Scientist: An exposed leucine, with aspartates on one side and lysines on the other, marks this site on the bacterial mitomycin resistance protein. The binder is an antibody Fv.

The target sequence is: MDTETRKLRDLAGVGRAMEEDFHLLGIRTVEALASSDGDLLYKKLCAKKKVHQDPCVLDTFRCAVAQARNPKLPIEQRNWWWWSRRRKAGKA

The starting antibody is: VH: QVQLVQSGAEVKKPGSSVKVSCKASGGTFSTYIFSWVRQAPGQGLEYLGYIVAKYDFVRYNQKFKGRVTITADKSTSTAYMELSSLRSEDTAVYYCARSDEAINPAYSLAYWGQGTMVTVSS VL: DVVMTQSPLSLPVTLGQPASISCRSSQSFGGPYQRKFFYWFQQRPGQSPRRLIYKLSTRSSGVPDRFSGSGSGTDFTLKISRVEAEDVGVYYCMQNLENPPTFGQGTKLEIK

The predicted pose of the binder on its target:
């Protein structure tokens, strides 16, 4: 399996608004997203929009990056609220 | 050409702090990943953490949380690592290293400083 | 932390002969993009470390093509097709998939 066939919108939880945010950040492919740091993408988005984003955006970015990096990511971890609970529990 | 020039060797007593500097040239300082890695005498390499100055984003190795502080000064293109509550086992050469791509962790540790020997002895 | 285990720890090689260094991780790099966070470093005597290989198999600028990296899952290999005198030093594998990045214990390459 050496060819990436997924689009950003194929990732769970990645809708039109989130895809637009990725495009604003220069991320247009799953490969580019897989090479990114979700926390850093969140910081970049806050800087570009000049507004602190909802912490759930951080959770969805972490989720999306994990899915990009691993097409076989466990189903639980494809849900943004899994990452939200992890963040609230103080896990880095 | 990318150069990372570190501050000179230091001899410290246990319980004190040390702050090592890393002055970068060649390229835009604020967007690169600057990492700190140490090497105890006769030992391997140990990662401490990194900073991206543009976003004031820092990530630490949890082993050193509470003792290590990584900062940067964009106006002087200088990254800093401060280690507090020094112990004899902190005796090591401390390296800074820069990525060769902005804000991409896969490209980390491309260029290295000359190292700074920190000796902790009573 | 992810543990990186190198073998051998000491590698005497005759000039002009091939050399191979293995690195095993305690955690699998199962996905194709996860292996992009695997690296090899070289440290010559008295010098700072130098990145040889990043993204599993990509040579850093100025690294000769006699160096190659490969692997999958938990098993990774650095190969030197023909050892030269300048290759003497210690070689480290590293992962940057999980925080903190962690290095192998090193393999000292010497000329017999």
């Amino acid at each position: 399996m050496d060819t990436e066939t997924r689009k950003l919108r194929d990732l769970a939880g990645v809708g039109r608004a989130m895809e637009e945010d990725f495009h604003l950040l220069g991320i247009r492919t799953v490969e580019a997203l897989a090479s990114s740091d979700g926390d850093l993408l969140y910081k970049k988005l806050c800087a570009k929009k000049k507004v602190h984003q909802d912490p759930c955006v951080l959770d969805t970015f972490r989720c999306a990056v994990a899915q990009a990096r691993n097409p076989k990511l466990p189903i639980e971890q494809r849900n943004w609220w899994w990452w939200s609970r992890r963040r609230k529990a103080g896990k880095a | 050409q990318v150069q990372l020039v570190q501050s000179g060797a230091e001899v410290k007593k246990p319980g004190s702090s040390v702050k090592v500097s890393c002055k970068a040239s060649g390229g835009t300082f604020s967007t690169y990943i600057f990492s700190w890695v140490r090497q105890a005498p006769g030992q391997g390499l140990e990662y401490l953490g990194y900073i991206v100055a543009k976003y004031d984003f820092v990530r630490y190795n949890q082993k050193f949380k509470g003792r290590v502080t990584i900062t940067a000064d964009k106006s002087t293109s200088t990254a800093y690592m401060e280690l507090s509550s020094l112990r004899s086992e902190d005796t090591a050469v401390y390296y800074c290293a820069r990525s060769d791509e902005a804000i991409n962790p896969a490209y980390s540790l491309a260029y290295w400083g000359q190292g700074t020997m920190v000796t902790v002895s009573s | 932390d992810v543990v990186m285990t190198q073998s051998p720890l000491s590698l005497p090689v005759t000039l002009g002969q091939p050399a191979s260094i293995s690195c095993r991780s305690s955690q699998s790099f199962g996905g194709p993009y996860q292996r992009k966070f695997f690296y090899w470093f070289q440290q010559r005597p008295g010098q700072s470390p130098r990145r040889l290989i990043y993204k599993l198999s990509t040579r850093s600028s100025g690294v000769p093509d006699r160096f190659s990296g490969s692997g999958s899952g938990t098993d990774f290999t650095l190969k030197i097709s023909r050892v030269e005198a300048e290759d003497v030093g210690v070689y480290y594998c590293m992962q940057n998939l999980e925080n903190p990045p962690t290095f192998g214990q090193g393999t000292k390459l010497e000329i017999k």

How do the two meet?

Colleague: A computer model judges the effects on binding, so structures and outcomes alike are calculated, not measured. Numbering is sequential along each chain, not by an antibody scheme. That leucine is target Leu40, covered by heavy-chain Val52, Tyr55, Phe57 and Ile103. Beside it, heavy-chain Arg59 forms salt bridges with target Asp37 and Asp39. The light-chain CDR-L1 loop lies against target Glu4, Glu31, Ala34 and Arg69. Each variant is compared with the reference, meaning the best design so far.

Scientist: What does light-chain Y33F, in CDR-L1, do?

Colleague: Predicted binding is about the same, so the reference stays. Phenylalanine touches target Glu4, Glu31, Ala34 and Arg69 as tyrosine does, but lacks the hydroxyl and loses the hydrogen bond to Glu4. Meanwhile, light-chain Arg35 gains a salt bridge with target Asp2. Either the hydrogen bond matters little or the new pairing offsets its loss.

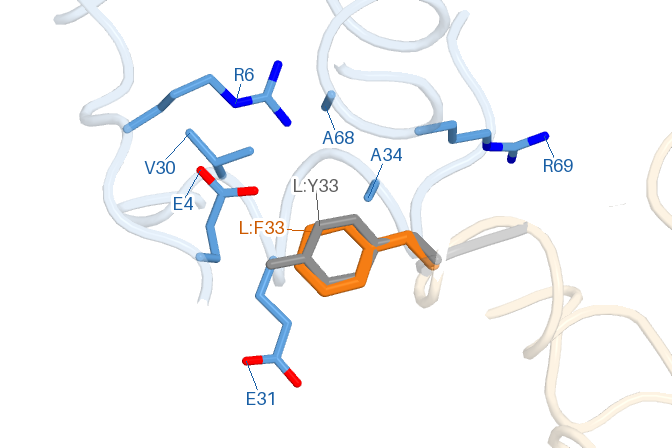
Light-chain Y33F, with the old side chain gray, the new one orange and target residues, including Glu4, Glu31, Ala34 and Arg69, blue. Dashes in these pictures mark polar contacts in a single prediction; only those that persist from model to model count as bonds in the text.

Scientist: And light-chain Y33D?

Colleague: It is predicted to weaken binding. The model cannot place this variant reliably, so there are no new contacts to compare with those of tyrosine. A plausible difficulty is putting a negative charge near target Glu4 and Glu31.

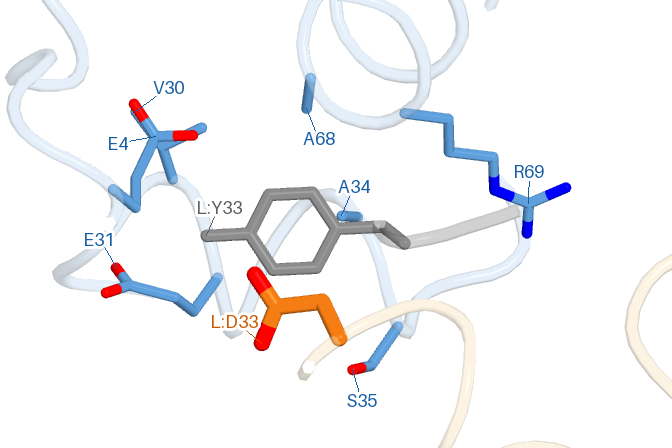
Light-chain Y33D with target Glu4, Glu31, Ala34 and Arg69.

Scientist: What about light-chain Y33I?

Colleague: That variant is far more likely to bind, by the model, and becomes the reference. Isoleucine keeps contact with target Glu4, Glu31 and Ala34, gives up Arg69 and the hydrogen bond, and reaches Val30. I infer that an uncharged side chain smaller than an aromatic ring fits better against this helix. Elsewhere, light-chain Arg35 pairs with target Asp2, light-chain Phe37 meets target Ala34, and heavy-chain Phe57 shifts from target Lys43 to Asp37.

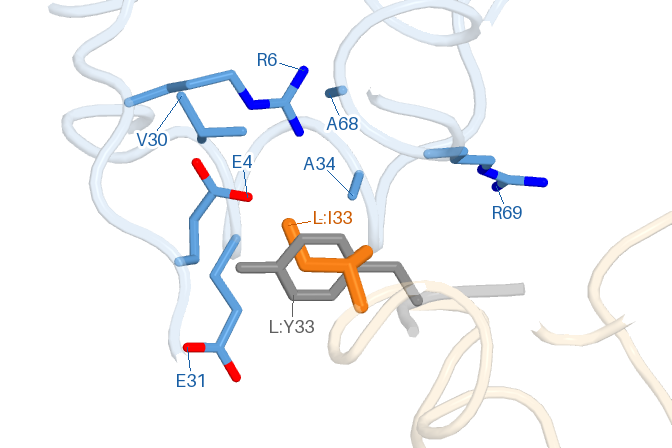
Light-chain Y33I with target Glu4, Val30, Glu31 and Ala34.

Scientist: How does light-chain R35N, in the same loop, fare?

Colleague: The model predicts much weaker binding. Arginine has a salt bridge with target Asp2, whereas asparagine finds no lasting partner. Other contacts move too: heavy-chain Ile103 leaves target Leu40 and light-chain Leu97 stops resting on target Arg69, although light-chain Gln34 gains hydrogen bonds. The cost may reflect this wider rearrangement, so I would not pin it on charge alone.

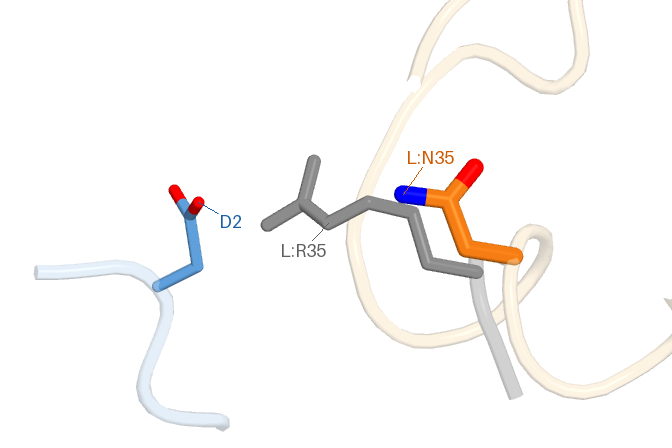
Light-chain R35N with target Asp2.

Scientist: What happens next door, with light-chain Q34G?

Colleague: It is predicted to diminish binding. Glutamine lies against target Arg69 and Asn70, while glycine offers only a hydrogen bond between its backbone and that of Arg69. Removing the side chain gives up contact surface and may loosen the loop. Heavy-chain Arg59 also ends up near target Arg62, bringing two positive charges together.

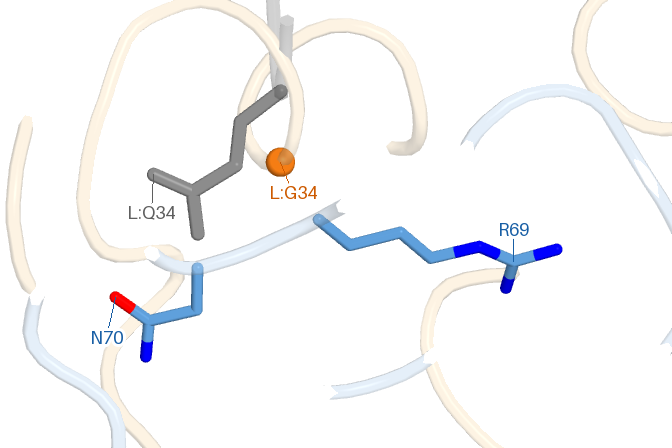
Light-chain Q34G with target Arg69 and Asn70.

Scientist: Over in CDR-H2, what about heavy-chain F57L?

Colleague: By the model, it is less likely to bind. Phenylalanine covers target Asp37, Asp39 and Leu40; leucine keeps the latter two but trades Asp37 for Lys43. Heavy-chain Arg59 also loses its salt bridge with target Asp37, which suggests that the broad ring helps hold the neighbouring charge pair in place.

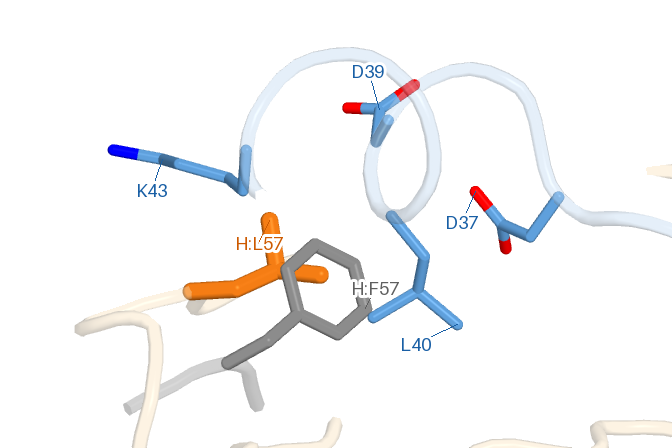
Heavy-chain F57L with target Asp37, Asp39, Leu40 and Lys43.

Scientist: What is the prediction for light-chain I33E?

Colleague: Binding is predicted to weaken sharply. Glutamate still touches target Glu31 and Ala34, but loses isoleucine's contacts with Glu4 and Val30. Its negative charge sits close to that of Glu31, so repulsion probably adds to the lost packing. That would fit the aspartate result too.

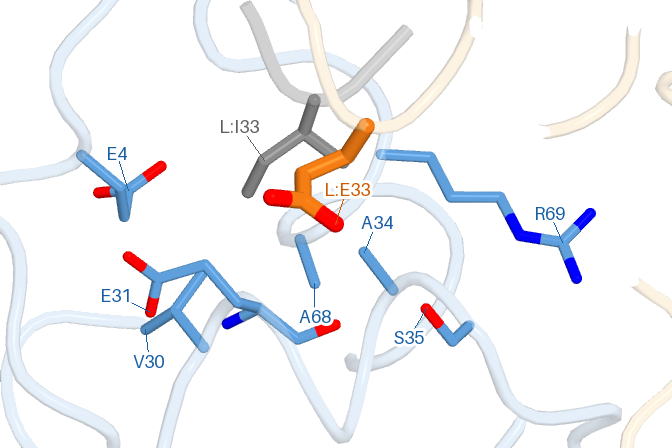
Light-chain I33E with target Glu4, Val30, Glu31 and Ala34.

Scientist: And heavy-chain I103E, in CDR-H3?

Colleague: This mutation is predicted to strengthen binding, and it joins the reference. Isoleucine rests on target Leu40 and Lys44. Glutamate lets go of Leu40 but still lies along Lys44 and adds a salt bridge with it. Lysine has a hydrocarbon stem and a positive tip, and glutamate probably benefits from engaging both.

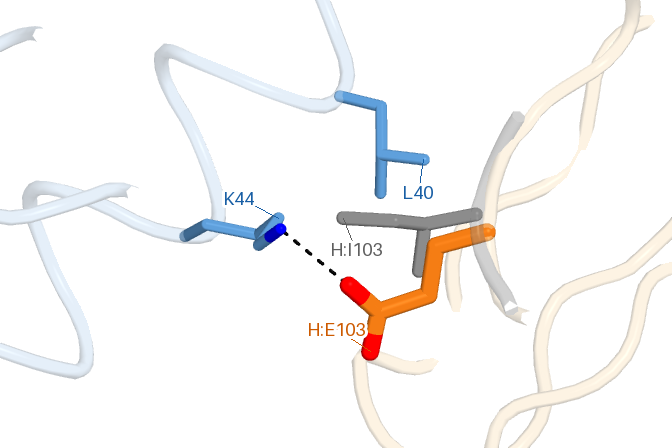
Heavy-chain I103E with target Leu40 and Lys44.

Scientist: Two residues along, what does heavy-chain P105L do?

Colleague: It boosts predicted binding and is carried forward as well. Proline touches target Ser36, whereas leucine contacts Ser35 and Asp37 and makes a backbone-to-backbone hydrogen bond with Ser35. Proline has no amide hydrogen and restricts the backbone, so replacing it may let the loop settle into that bond. Light-chain Gln34 also gains a hydrogen bond to the backbone of target Arg69, so the benefit need not be wholly local.

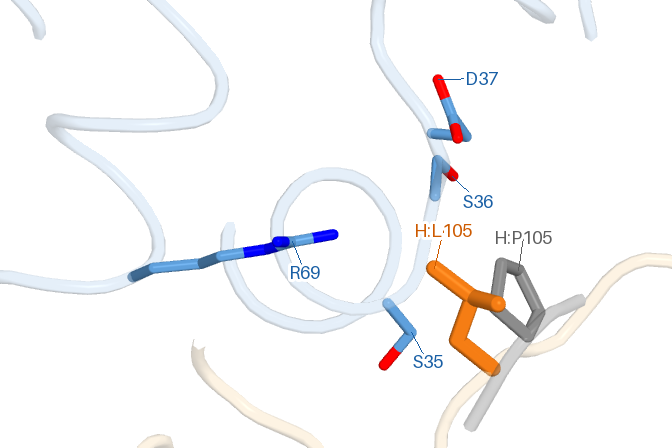
Heavy-chain P105L with target Ser35, Ser36 and Asp37.

Scientist: How about light-chain L97N, in CDR-L3?

Colleague: Predicted binding hardly moves, and leucine stays. Both residues hydrogen-bond to target Arg69 through their backbone, but only leucine also leans against it. That extra packing appears dispensable, while a backbone bond can survive a change of side chain.

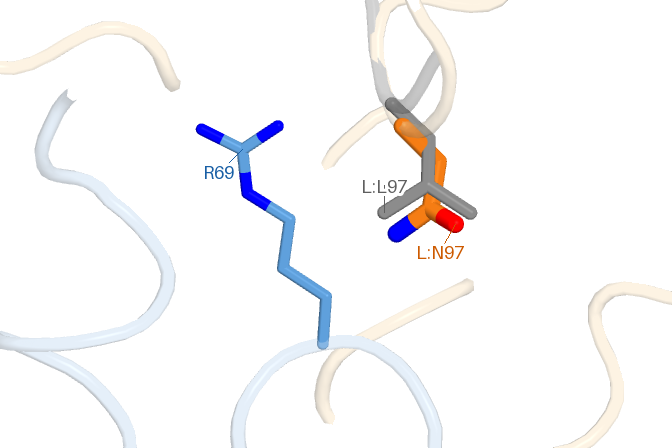
Light-chain L97N with target Arg69.

Scientist: What comes of heavy-chain Y55F, in CDR-H2?

Colleague: The variant is about as likely to bind, by the model, so tyrosine remains. Phenylalanine keeps the packing against target Leu40 and Lys44 and the backbone hydrogen bond to Lys43, losing only Ala47. The hydroxyl seems to add little.

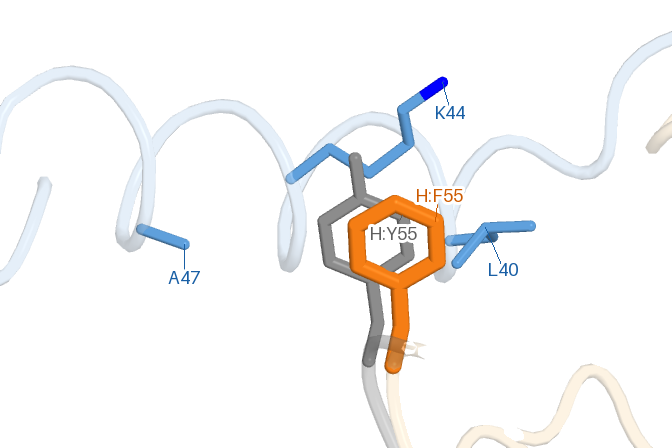
Heavy-chain Y55F with target Leu40, Lys44 and Ala47.

Scientist: Back in CDR-L1, what about light-chain K36S?

Colleague: It leaves predicted binding essentially unchanged and is not kept. Lysine lies against target Glu31 and forms a salt bridge with it, while serine only grazes it. Exposed charge pairs can be worth little because water competes for both partners, and that may apply here.

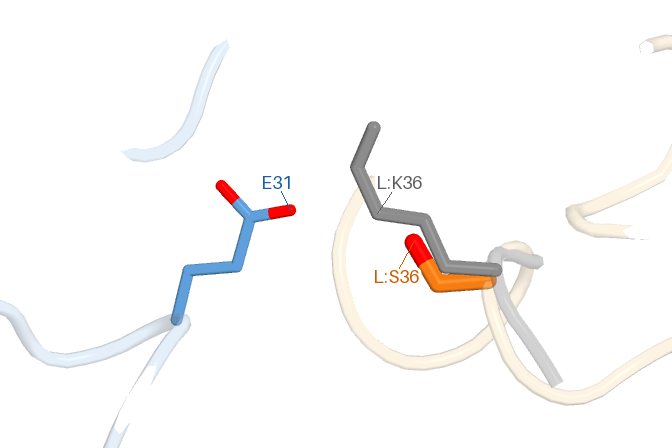
Light-chain K36S with target Glu31.

Scientist: What does light-chain I33Y do in the present reference?

Colleague: It is predicted to diminish binding greatly. Isoleucine contacts target Glu4, Val30, Glu31 and Ala34, but the restored tyrosine reaches only Glu4. Light-chain Lys36 also loses its packing against target Glu31. The ring again seems too bulky to settle well here, even with both heavy-chain mutations present.

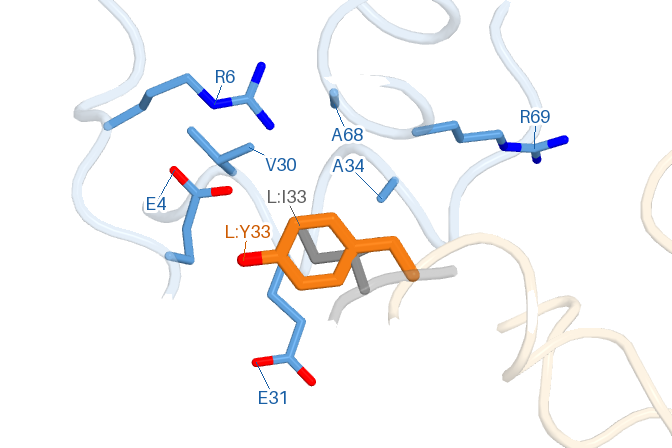
Light-chain I33Y with target Glu4, Val30, Glu31 and Ala34.

Scientist: And light-chain I33N?

Colleague: The model finds it about equally likely to bind, so isoleucine stays. Asparagine gives up target Val30 and Glu31, but touches Ala34 and Arg69 and hydrogen-bonds to Glu4 and the backbone of Ala68. Polar bonds apparently can replace nonpolar packing here. What the two side chains share is moderate size and no charge.

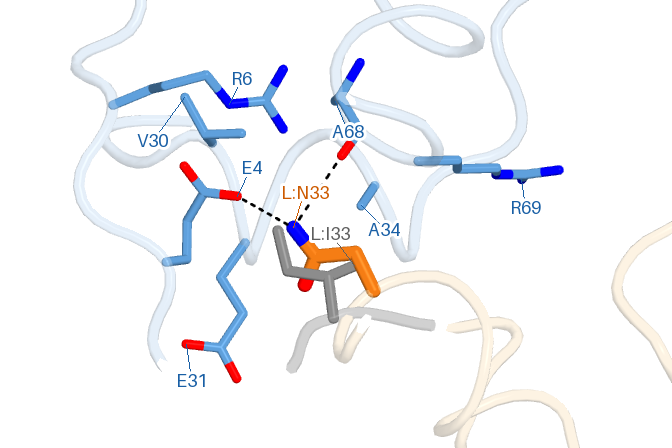
Light-chain I33N with target Glu4, Ala34, Ala68 and Arg69.

Scientist: What is the effect of heavy-chain A106L, in CDR-H3?

Colleague: There is no clear change in predicted binding, and the reference holds. Alanine scarcely reaches target Ser35, while leucine sits against it. Light-chain Phe37 loses its own contact with that serine, so one contact may simply replace another.

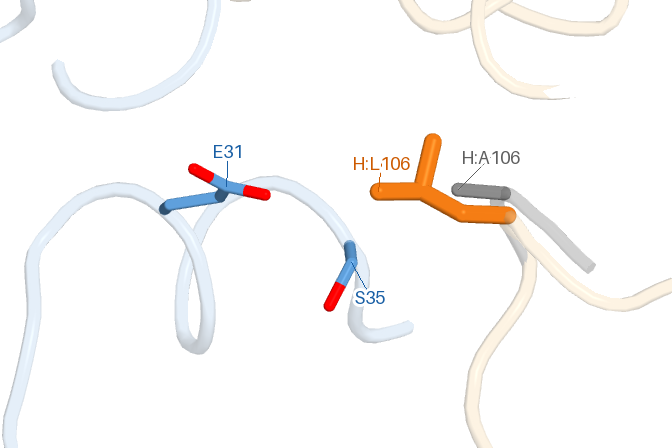
Heavy-chain A106L with target Glu31 and Ser35.

Scientist: How does light-chain K36Y compare?

Colleague: Predicted binding stays level, and lysine is retained. Tyrosine preserves the packing against target Glu31 but cannot form the salt bridge. Together with the serine variant, this suggests the position does not need a positive charge.

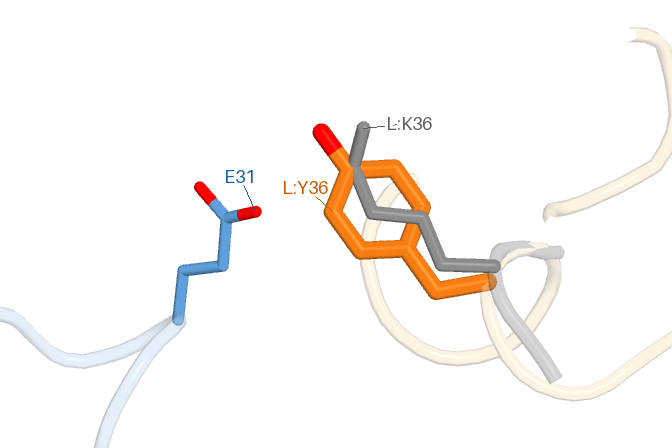
Light-chain K36Y with target Glu31.

Scientist: What about light-chain R35F?

Colleague: It is predicted neither to strengthen nor to weaken binding appreciably, so arginine stays. Phenylalanine loses the salt bridge with target Asp2 and makes no stable contact, just like asparagine, which is predicted to cost so much. The reference differs between those two comparisons, and the contacts at this position do not explain the contrast. The bridge at least looks unnecessary in this background.

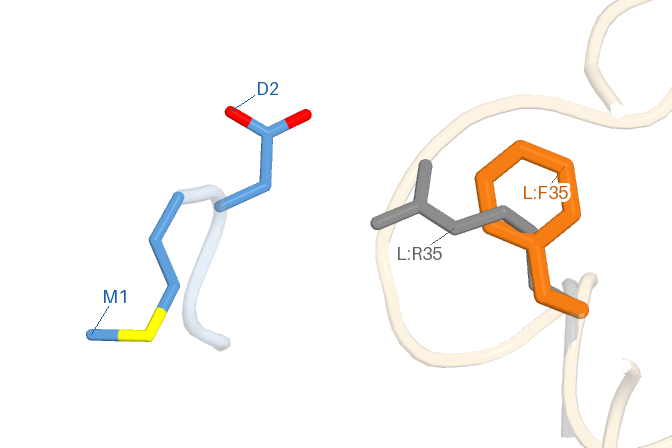
Light-chain R35F with target Met1 and Asp2.

Scientist: And heavy-chain L109F, in CDR-H3?

Colleague: The model expects much the same binding, and the mutation is not adopted. Neither leucine nor phenylalanine has a persistent contact with the target. Heavy-chain Val52 loses its contact with target Leu40, at no evident cost.

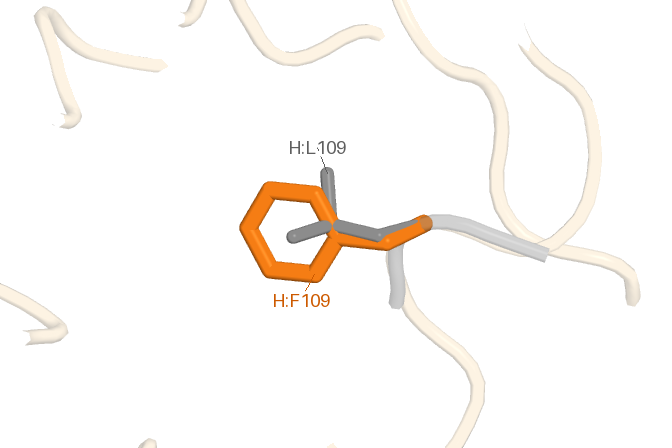
Heavy-chain L109F, with no target residue close enough to be drawn.

Scientist: Which design comes out best overall?

Colleague: The one carrying light-chain Y33I and heavy-chain I103E+P105L. By the model, it is far more likely to bind than the starting antibody, and its interface is predicted with confidence.

Its sequence is: VH: QVQLVQSGAEVKKPGSSVKVSCKASGGTFSTYIFSWVRQAPGQGLEYLGYIVAKYDFVRYNQKFKGRVTITADKSTSTAYMELSSLRSEDTAVYYCARSDEAENLAYSLAYWGQGTMVTVSS VL: DVVMTQSPLSLPVTLGQPASISCRSSQSFGGPIQRKFFYWFQQRPGQSPRRLIYKLSTRSSGVPDRFSGSGSGTDFTLKISRVEAEDVGVYYCMQNLENPPTFGQGTKLEIK

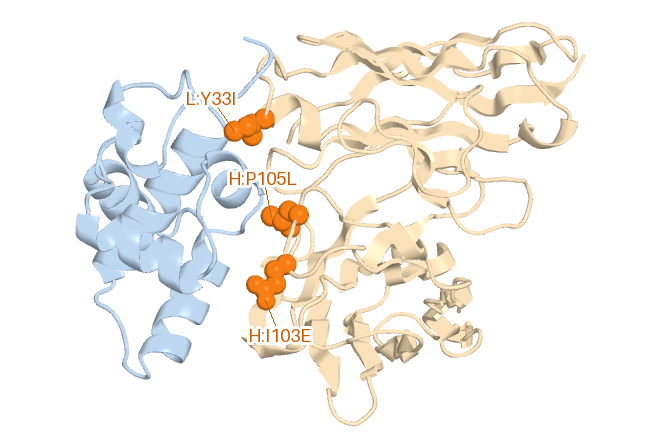
The whole final complex, with the target pale blue, the binder pale orange and the side chains that differ from the start as orange spheres.

Scientist: So what does this target want from a binder?

Colleague: The predictions favor a medium-sized, uncharged residue at light-chain position 33, either isoleucine against target Val30 and Ala34 or asparagine with its hydrogen bonds. In CDR-H3, they favor glutamate at heavy-chain 103, facing target Lys44, and leucine at heavy-chain 105, with its backbone bonded to target Ser35. Aromatic rings at heavy-chain 55 and 57 cover target Leu40. Heavy-chain Tyr50 and Arg59 supply polar partners for target Asp37, though no variant tests them.

There is latitude at light-chain 36 and 97 and at heavy-chain 106 and 109. The predictions argue against an acid or an aromatic ring at light-chain 33, glycine in place of light-chain Gln34, and leucine in place of heavy-chain Phe57. At light-chain 35, they accept arginine or phenylalanine and warn against asparagine.